Biochemist: The target is an ATP-binding protein from Actinomycetes: MEVKIGVQHAPREIVLESGQTAEEVEQSVADALAGKAQLLSLTDDKGRKVLVPADRIAYVEIGEPTTRRVGFGAL

The starting nanobody, numbered sequentially along its chain, is: QVQLVESGGGLVQTGDSLRLSCAASGRTSGIIVMGWFRQAPGKERELVAAISVSRGTTYYADFAKGRFTISRDNAKNMLYLRMSSLKPEDTAVYYCAAIARLGRGRRILPFDYWGQGTQVTVSS

In silico complex, binder last:
Amino acid sequence: MEVKIGVQHAPREIVLESGQTAEEVEQSVADALAGKAQLLSLTDDKGRKVLVPADRIAYVEIGEPTTRRVGFGAL
Amino acid sequence: QVQLVESGGGLVQTGDSLRLSCAASGRTSGIIVMGWFRQAPGKERELVAAISVSRGTTYYADFAKGRFTISRDNAKNMLYLRMSSLKPEDTAVYYCAAIARLGRGRRILPFDYWGQGTQVTVSS
Repeated sequence: MEVKIGVQHAPREIVLESGQTAEEVEQSVADALAGKAQLLSLTDDKGRKVLVPADRIAYVEIGEPTTRRVGFGAL
Repeated sequence: QVQLVESGGGLVQTGDSLRLSCAASGRTSGIIVMGWFRQAPGKERELVAAISVSRGTTYYADFAKGRFTISRDNAKNMLYLRMSSLKPEDTAVYYCAAIARLGRGRRILPFDYWGQGTQVTVSS
């Protein structure tokens, strides 16, 4: 699913595709924002880590699960 | 909208215990974290403790570890902070705060909901 991270004073939000569940991402965000972690650490669907300082997070948006079969006009 | 109302502050002596309460109302189903902050005169507001709603996972600032306990009653939408072995340094206004998902989106903002604060004063 898609995750968007707004970073304070940054002109662009960070966007990643996560293989984690929405609940897992939400818990990681909660831990960072609650001070349990200094960094928000999320892993994209290719195993790469995205690290954001917890005190720089302006917002996190967890996208809806996408319908897998795709293509306008496709069945 | 989430509303938070603190209670339980007061004047106590060094070594005393005190329990703070926070009642949450409004759209409480979207709350994902609740926490306590404090602000002493001339200092910046600082996190004291936090608890996740879904798992009950707790975090404590170093000064609070071993002395303070955060807990939540899900059925009543109440957050508590039990403070023991209080010291004059713990004198501050204590705030209840929450992180909640907004509207239909899954957007999460850092602690966006705050109570009015309750004064805790610890005398020597």

Structural biologist: All structures and binding effects here are computed predictions, not experimental measurements.

Biochemist: The first design swaps S to F at position 52 and Y to R at position 59, both in the binder's CDR2. What happens?

Structural biologist: S52 grazes the target's Q27, while Y59 rests against its G35 and K36 loop. Predicted affinity falls. F52 reaches the target's helix at A30, D31 and A34, and R59 keeps the loop contacts and hydrogen-bonds to the G35 backbone. These added contacts don't explain the loss, so the start remains our reference.

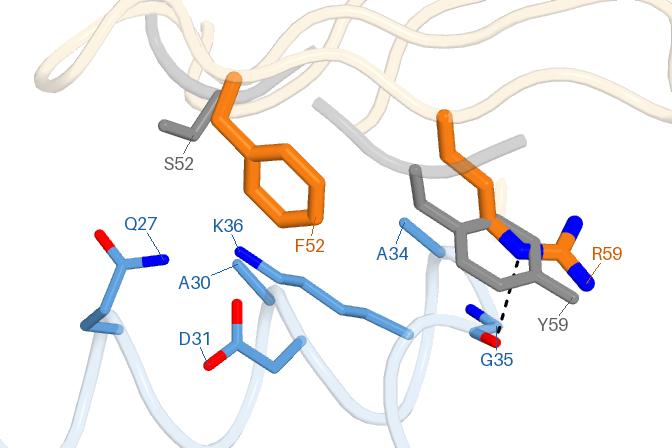
S52F and Y59R near target A30, D31, A34, G35 and K36, with old side chains gray, new ones orange and target residues blue. In every panel, a dashed line is a polar contact in that particular model; only those that persist from model to model count as bonds in the text.

Biochemist: What about Y to F at position 59 alone?

Structural biologist: This removes the hydroxyl from the ring lying against target G35 and K36. It is predicted to be neutral. F59 touches the same residues, suggesting the hydroxyl contributes little. We keep the reference.

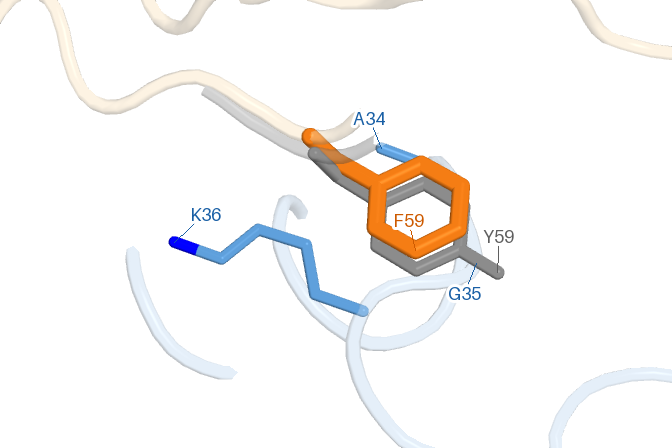
Y59F beside target A34, G35 and K36.

Biochemist: And F to V at position 111, in CDR3?

Structural biologist: F111 only brushes L33 and A34 of the target's helix. Predicted affinity falls sharply, and the model cannot place the binder reliably. Such light contact doesn't account for that; perhaps the ring supports CDR3's own shape.

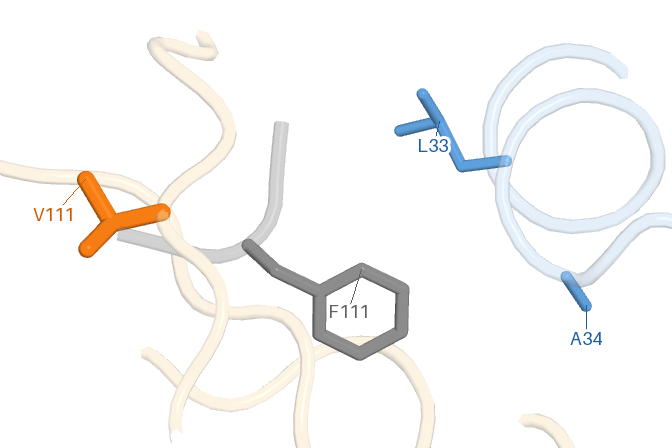
F111V near target L33 and A34.

Biochemist: Suppose we combine Y to V at position 59 with I to L at position 99?

Structural biologist: The binder's Y59 covers target G35 and K36, and I99, in CDR3, meets L33. The pair is predicted to be very harmful, leaving the binding geometry uncertain. Altered side-chain branching could spoil either fit, but the effects can't be separated.

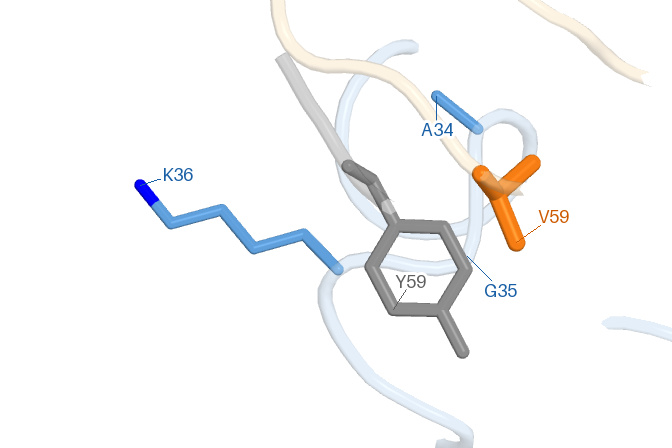
Y59V beside target A34, G35 and K36.

Biochemist: How about S to G at position 52 with P to V at position 110?

Structural biologist: S52 skims target Q27, while P110, in CDR3, sits against L33 on the helix and A58 on a strand. This is expected to be a much weaker binder, and no dependable complex emerges. Both swaps allow more backbone freedom, which may unsettle the loops.

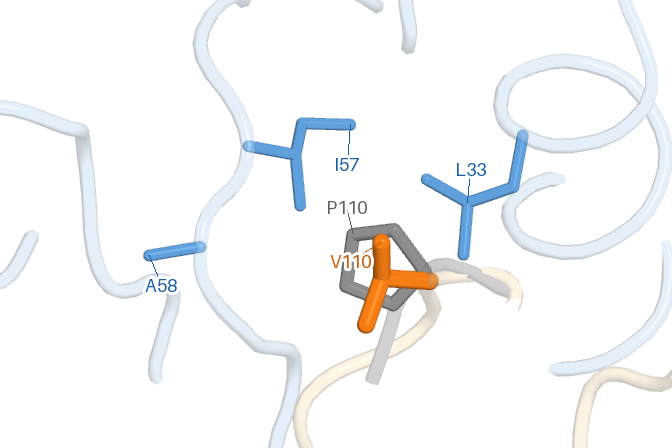
P110V laid onto the reference pose, with target L33, I57 and A58.

Biochemist: What if we swap R to L at position 106 and F to M at position 111?

Structural biologist: In CDR3, R106 contacts target I62 and forms a backbone hydrogen bond with it; F111 lightly touches L33 and A34. Predicted affinity decreases steeply, without a trustworthy pose. Losing the F111 ring again is a plausible cause, though L106 may contribute.

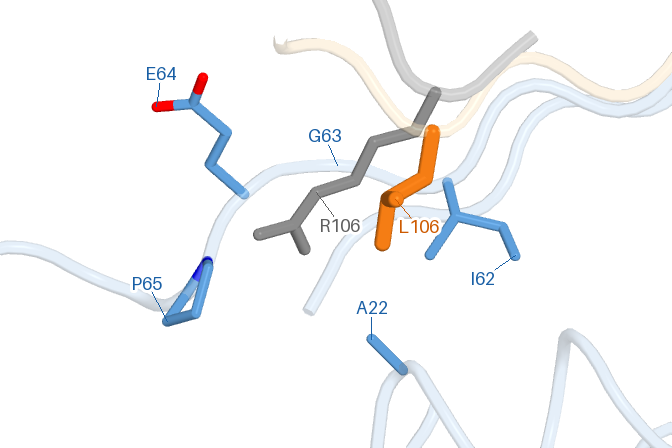
R106L near target A22, I62, G63, E64 and P65.

Biochemist: What does I to P at position 108 do?

Structural biologist: I108, in CDR3, nestles against target V29 and I62 and pairs its backbone with V60. The swap is predicted to be strongly deleterious, and the binder's placement becomes unclear. Proline has no amide hydrogen and restricts the backbone, so it probably disrupts pairing with the target's strand.

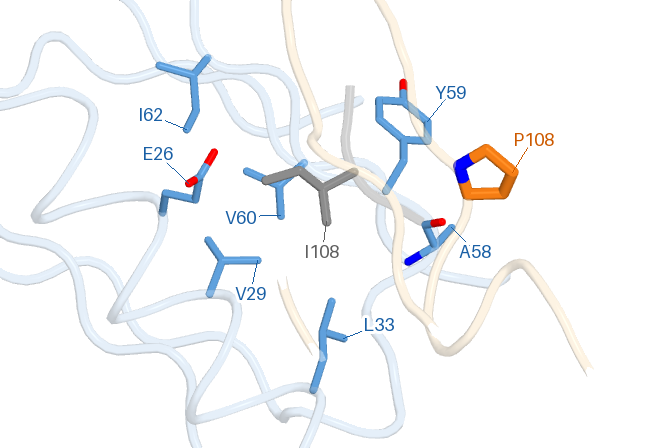
I108P laid onto the reference pose, with target V29, V60, I62 and their neighbors.

Biochemist: And P to R at position 110, by itself?

Structural biologist: The proline lies against target L33 and A58. Predicted affinity falls, with no well-defined pose to inspect. This nonpolar spot may suit a compact, rigid ring, which would also fit the design containing V110.

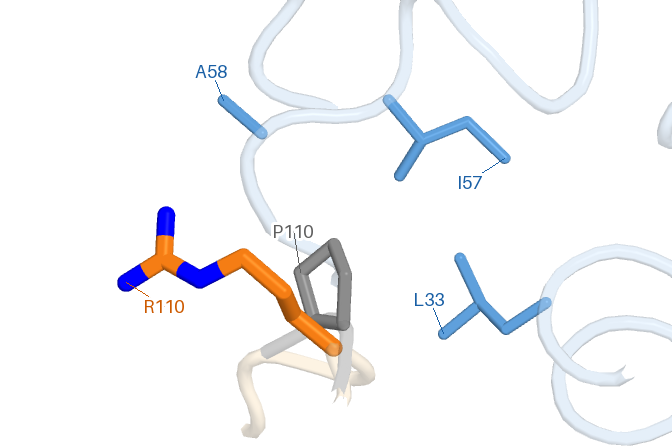
P110R laid onto the reference pose, with target L33, I57 and A58.

Biochemist: Take I to Y at position 32 with R to Q at position 106. How does that fare?

Structural biologist: I32, in CDR1, leans on the target's E26, and R106 lies along I62. Together the swaps are predicted to be very harmful, and the model settles on no reliable arrangement. Tyrosine might crowd the helix, but neither swap is isolated. The start is still the reference.

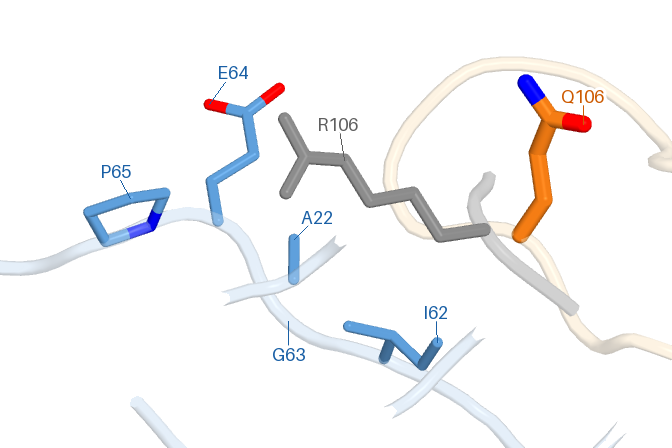
R106Q near target A22, I62, G63, E64 and P65.

Biochemist: What about S to V at position 52 and T to S at position 57?

Structural biologist: In CDR2, S52 has its faint contact with target Q27, and T57 touches K36. Predicted affinity rises substantially, making this the new reference. V52 meets A30, while S57 has no consistent partner. The binder's V33 gains contact with A34, and R106 loses its packing against I62. A small hydrophobic group plausibly suits this alanine-rich helix face, though the credit belongs to the pair.

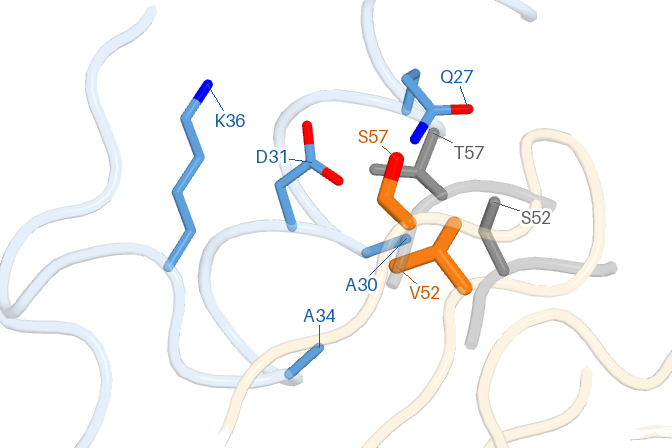
S52V and T57S near target Q27, A30, D31, A34 and K36.

Biochemist: On that reference, what does R to N at position 101 do?

Structural biologist: R101, in CDR3, lies against the target's E26 and forms a salt bridge with it. The swap is predicted to be beneficial and is carried forward. N101 hydrogen-bonds to E26, although R106 loses its backbone bond to I62 and I108 its contact with V29. A short neutral donor may satisfy the glutamate with less flexibility to give up than arginine.

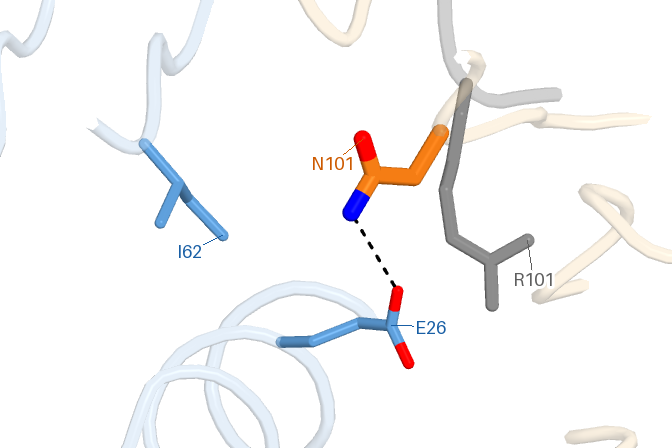
R101N with target E26 and I62.

Biochemist: And I to V at position 32 with Y to K at position 59?

Structural biologist: The binder's I32 now touches target E26 and A30, and its Y59 spans A34, G35 and K36. Predicted affinity is essentially unchanged, so the reference stays. V32 keeps both partners, while K59 keeps only G35. Other contacts shift, with I108 regaining target V29 and V52 losing A30. The ring at 59 appears dispensable.

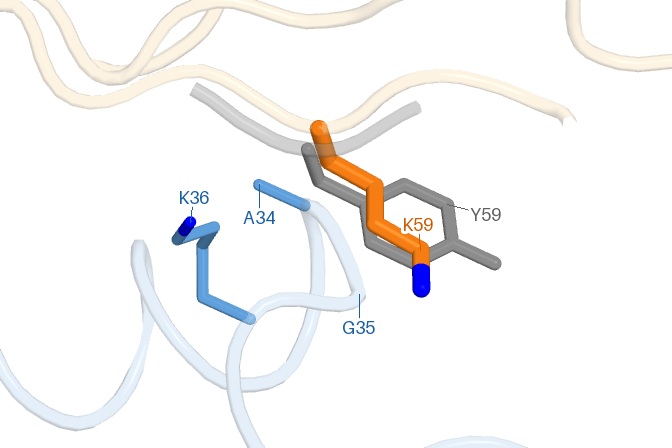
Y59K beside target A34, G35 and K36.

Biochemist: How about Y to L at position 59 with L to H at position 109?

Structural biologist: The binder's Y59 covers target A34 through K36. L109, in CDR3, makes only glancing contact with A58 and the target's own Y59. This design is expected to be a stronger binder and becomes the reference. L59 touches just G35, and the binder's A50 and V52 lose their helix contacts. H109, however, hydrogen-bonds to the A58 backbone and lies against the target's tyrosine. That extra hold on the strand could explain the gain, but neither swap appears alone.

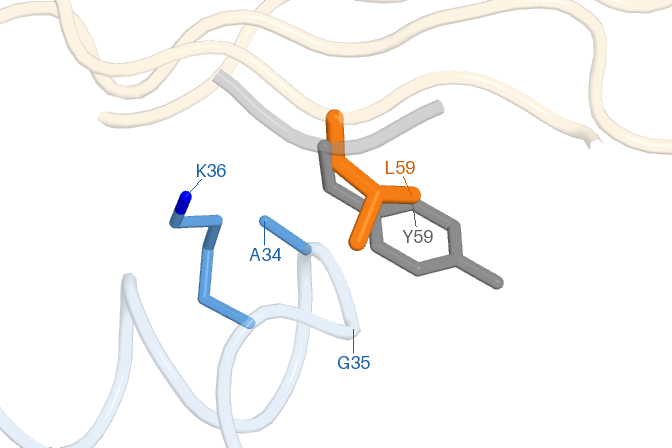
Y59L beside target A34, G35 and K36.

Biochemist: What happens with R to D at position 55?

Structural biologist: R55, in CDR2, rests on the target's Q27. The charge reversal is predicted to be harmless but no improvement, so it isn't kept. D55 hydrogen-bonds to Q27 while sitting near the negatively charged D31, and attraction and repulsion may cancel.

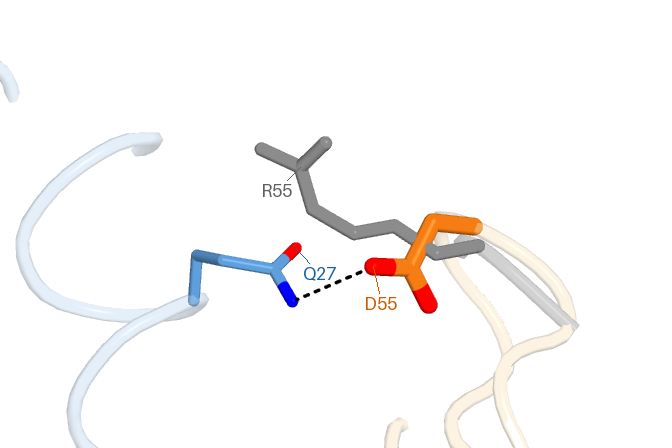
R55D beside target Q27.

Biochemist: And N to D at position 101 with F to L at position 111?

Structural biologist: N101 hydrogen-bonds to target E26, and F111 just reaches L33. Predicted affinity falls a long way, and the pose is unresolved. Aspartate would replace a donor with a negative charge facing glutamate, and the F111 ring is gone again. Either could be responsible.

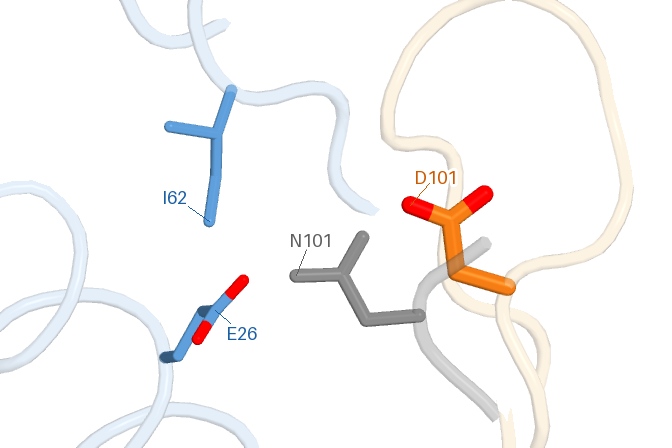
N101D with target E26 and I62.

Biochemist: What about R to H at position 104 and R to Y at position 106?

Structural biologist: In CDR3, R104 contacts target G63 and E64 and hydrogen-bonds to the G63 backbone. R106 now only skirts V60 through I62. The pair is predicted to be neutral and isn't adopted. H104 retains only E64, and Y106 remains peripheral. Meanwhile the binder's R107 exchanges a hydrogen bond to target Y59 for a salt bridge with E61, which may compensate.

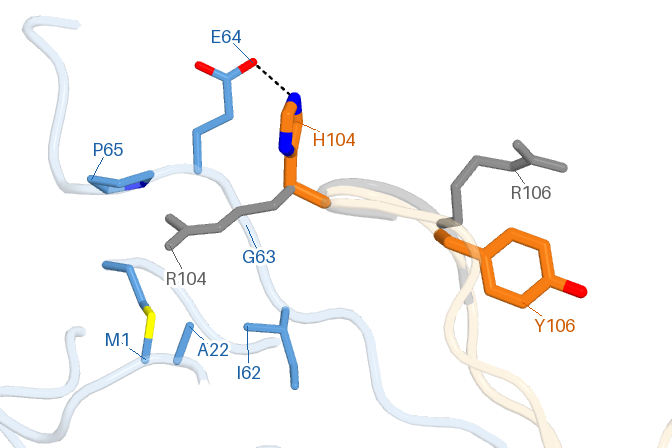
R104H and R106Y near target I62, G63, E64 and P65.

Biochemist: Suppose R to D at position 55 comes with I to V at position 99?

Structural biologist: R55 touches target Q27, and I99 touches L33. Predicted affinity holds about level, and so the reference stands. D55 again lies near D31, this time without the Q27 bond, while the binder's A50 and V52 regain the helix. V99 still reaches L33, suggesting a smaller side chain with the same branching suffices.

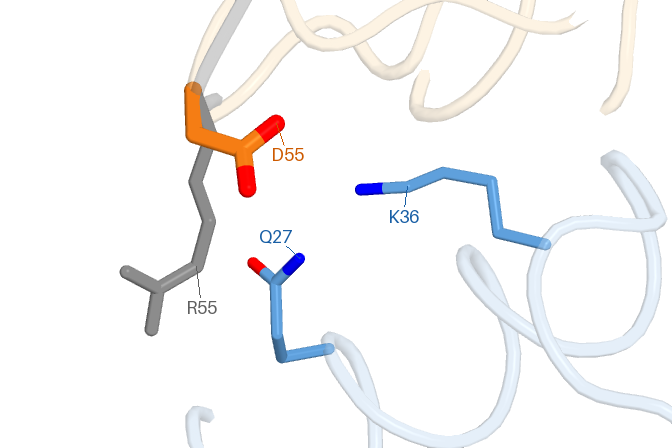
R55D with target Q27 and K36.

Biochemist: How does S to Y at position 57 fare with R to I at position 107?

Structural biologist: S57 hardly reaches target K36, while R107, in CDR3, lies against the target's Y59 and hydrogen-bonds to it. Predicted affinity decreases greatly. Y57 bonds to D31 and contacts K36, and I107 touches target Y59 and E61, but without a hydrogen bond. The binder's T58 and R104 also lose their bonds to K36 and G63. Extra bulk in CDR2 or a greasy group beside E61 could be the cause.

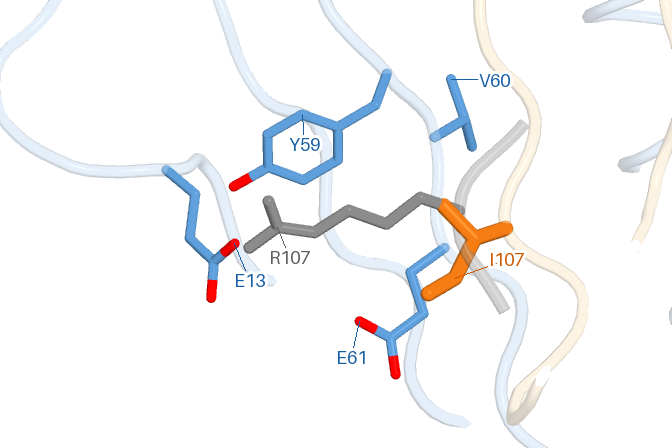
R107I with target E13, Y59, V60 and E61.

Biochemist: Which design is best overall?

Structural biologist: The one carrying V52, S57, L59, N101 and H109. Its interface is confidently modelled, and it is expected to be a much stronger binder than the start: QVQLVESGGGLVQTGDSLRLSCAASGRTSGIIVMGWFRQAPGKERELVAAIVVSRGSTLYADFAKGRFTISRDNAKNMLYLRMSSLKPEDTAVYYCAAIANLGRGRRIHPFDYWGQGTQVTVSS

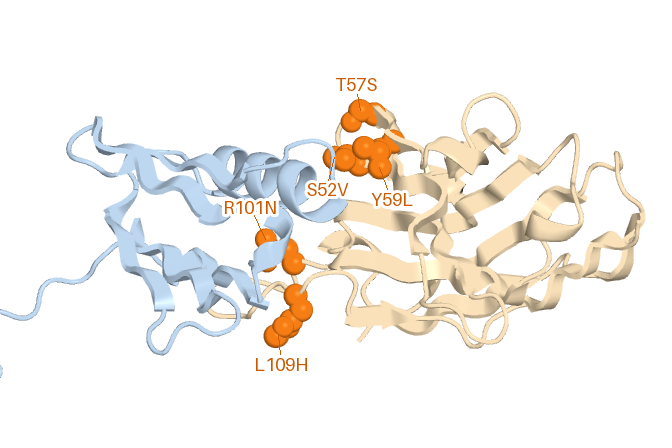
The final complex, with the target pale blue, the binder pale orange and side chains that differ from the start as orange spheres.

Biochemist: So what does this target want from a binder?

Structural biologist: The predictions favor a hold on both its helix and its strand. On the helix, compact nonpolar binder residues at 32, 33 and 99 cover A30, A34 and L33, with P110 also against L33. A neutral hydrogen-bond donor at 101 suits E26. In CDR2, valine at 52 with serine at 57 is favored, while 55 accepts either charge and 59 accommodates several longer side chains.

Along the strand, the binder's G105 and I108 pair their backbones with target I62 and V60, H109 bonds to the A58 backbone, and R107 offers a polar partner to target Y59 or E61.

The predictions argue against proline at 108 and against replacing P110 or F111, however little that phenylalanine touches the target. Aspartate at 101, tyrosine at 32 or 57 and isoleucine at 107 also look risky, as does valine at 59 with leucine at 99, though that evidence comes only from paired swaps.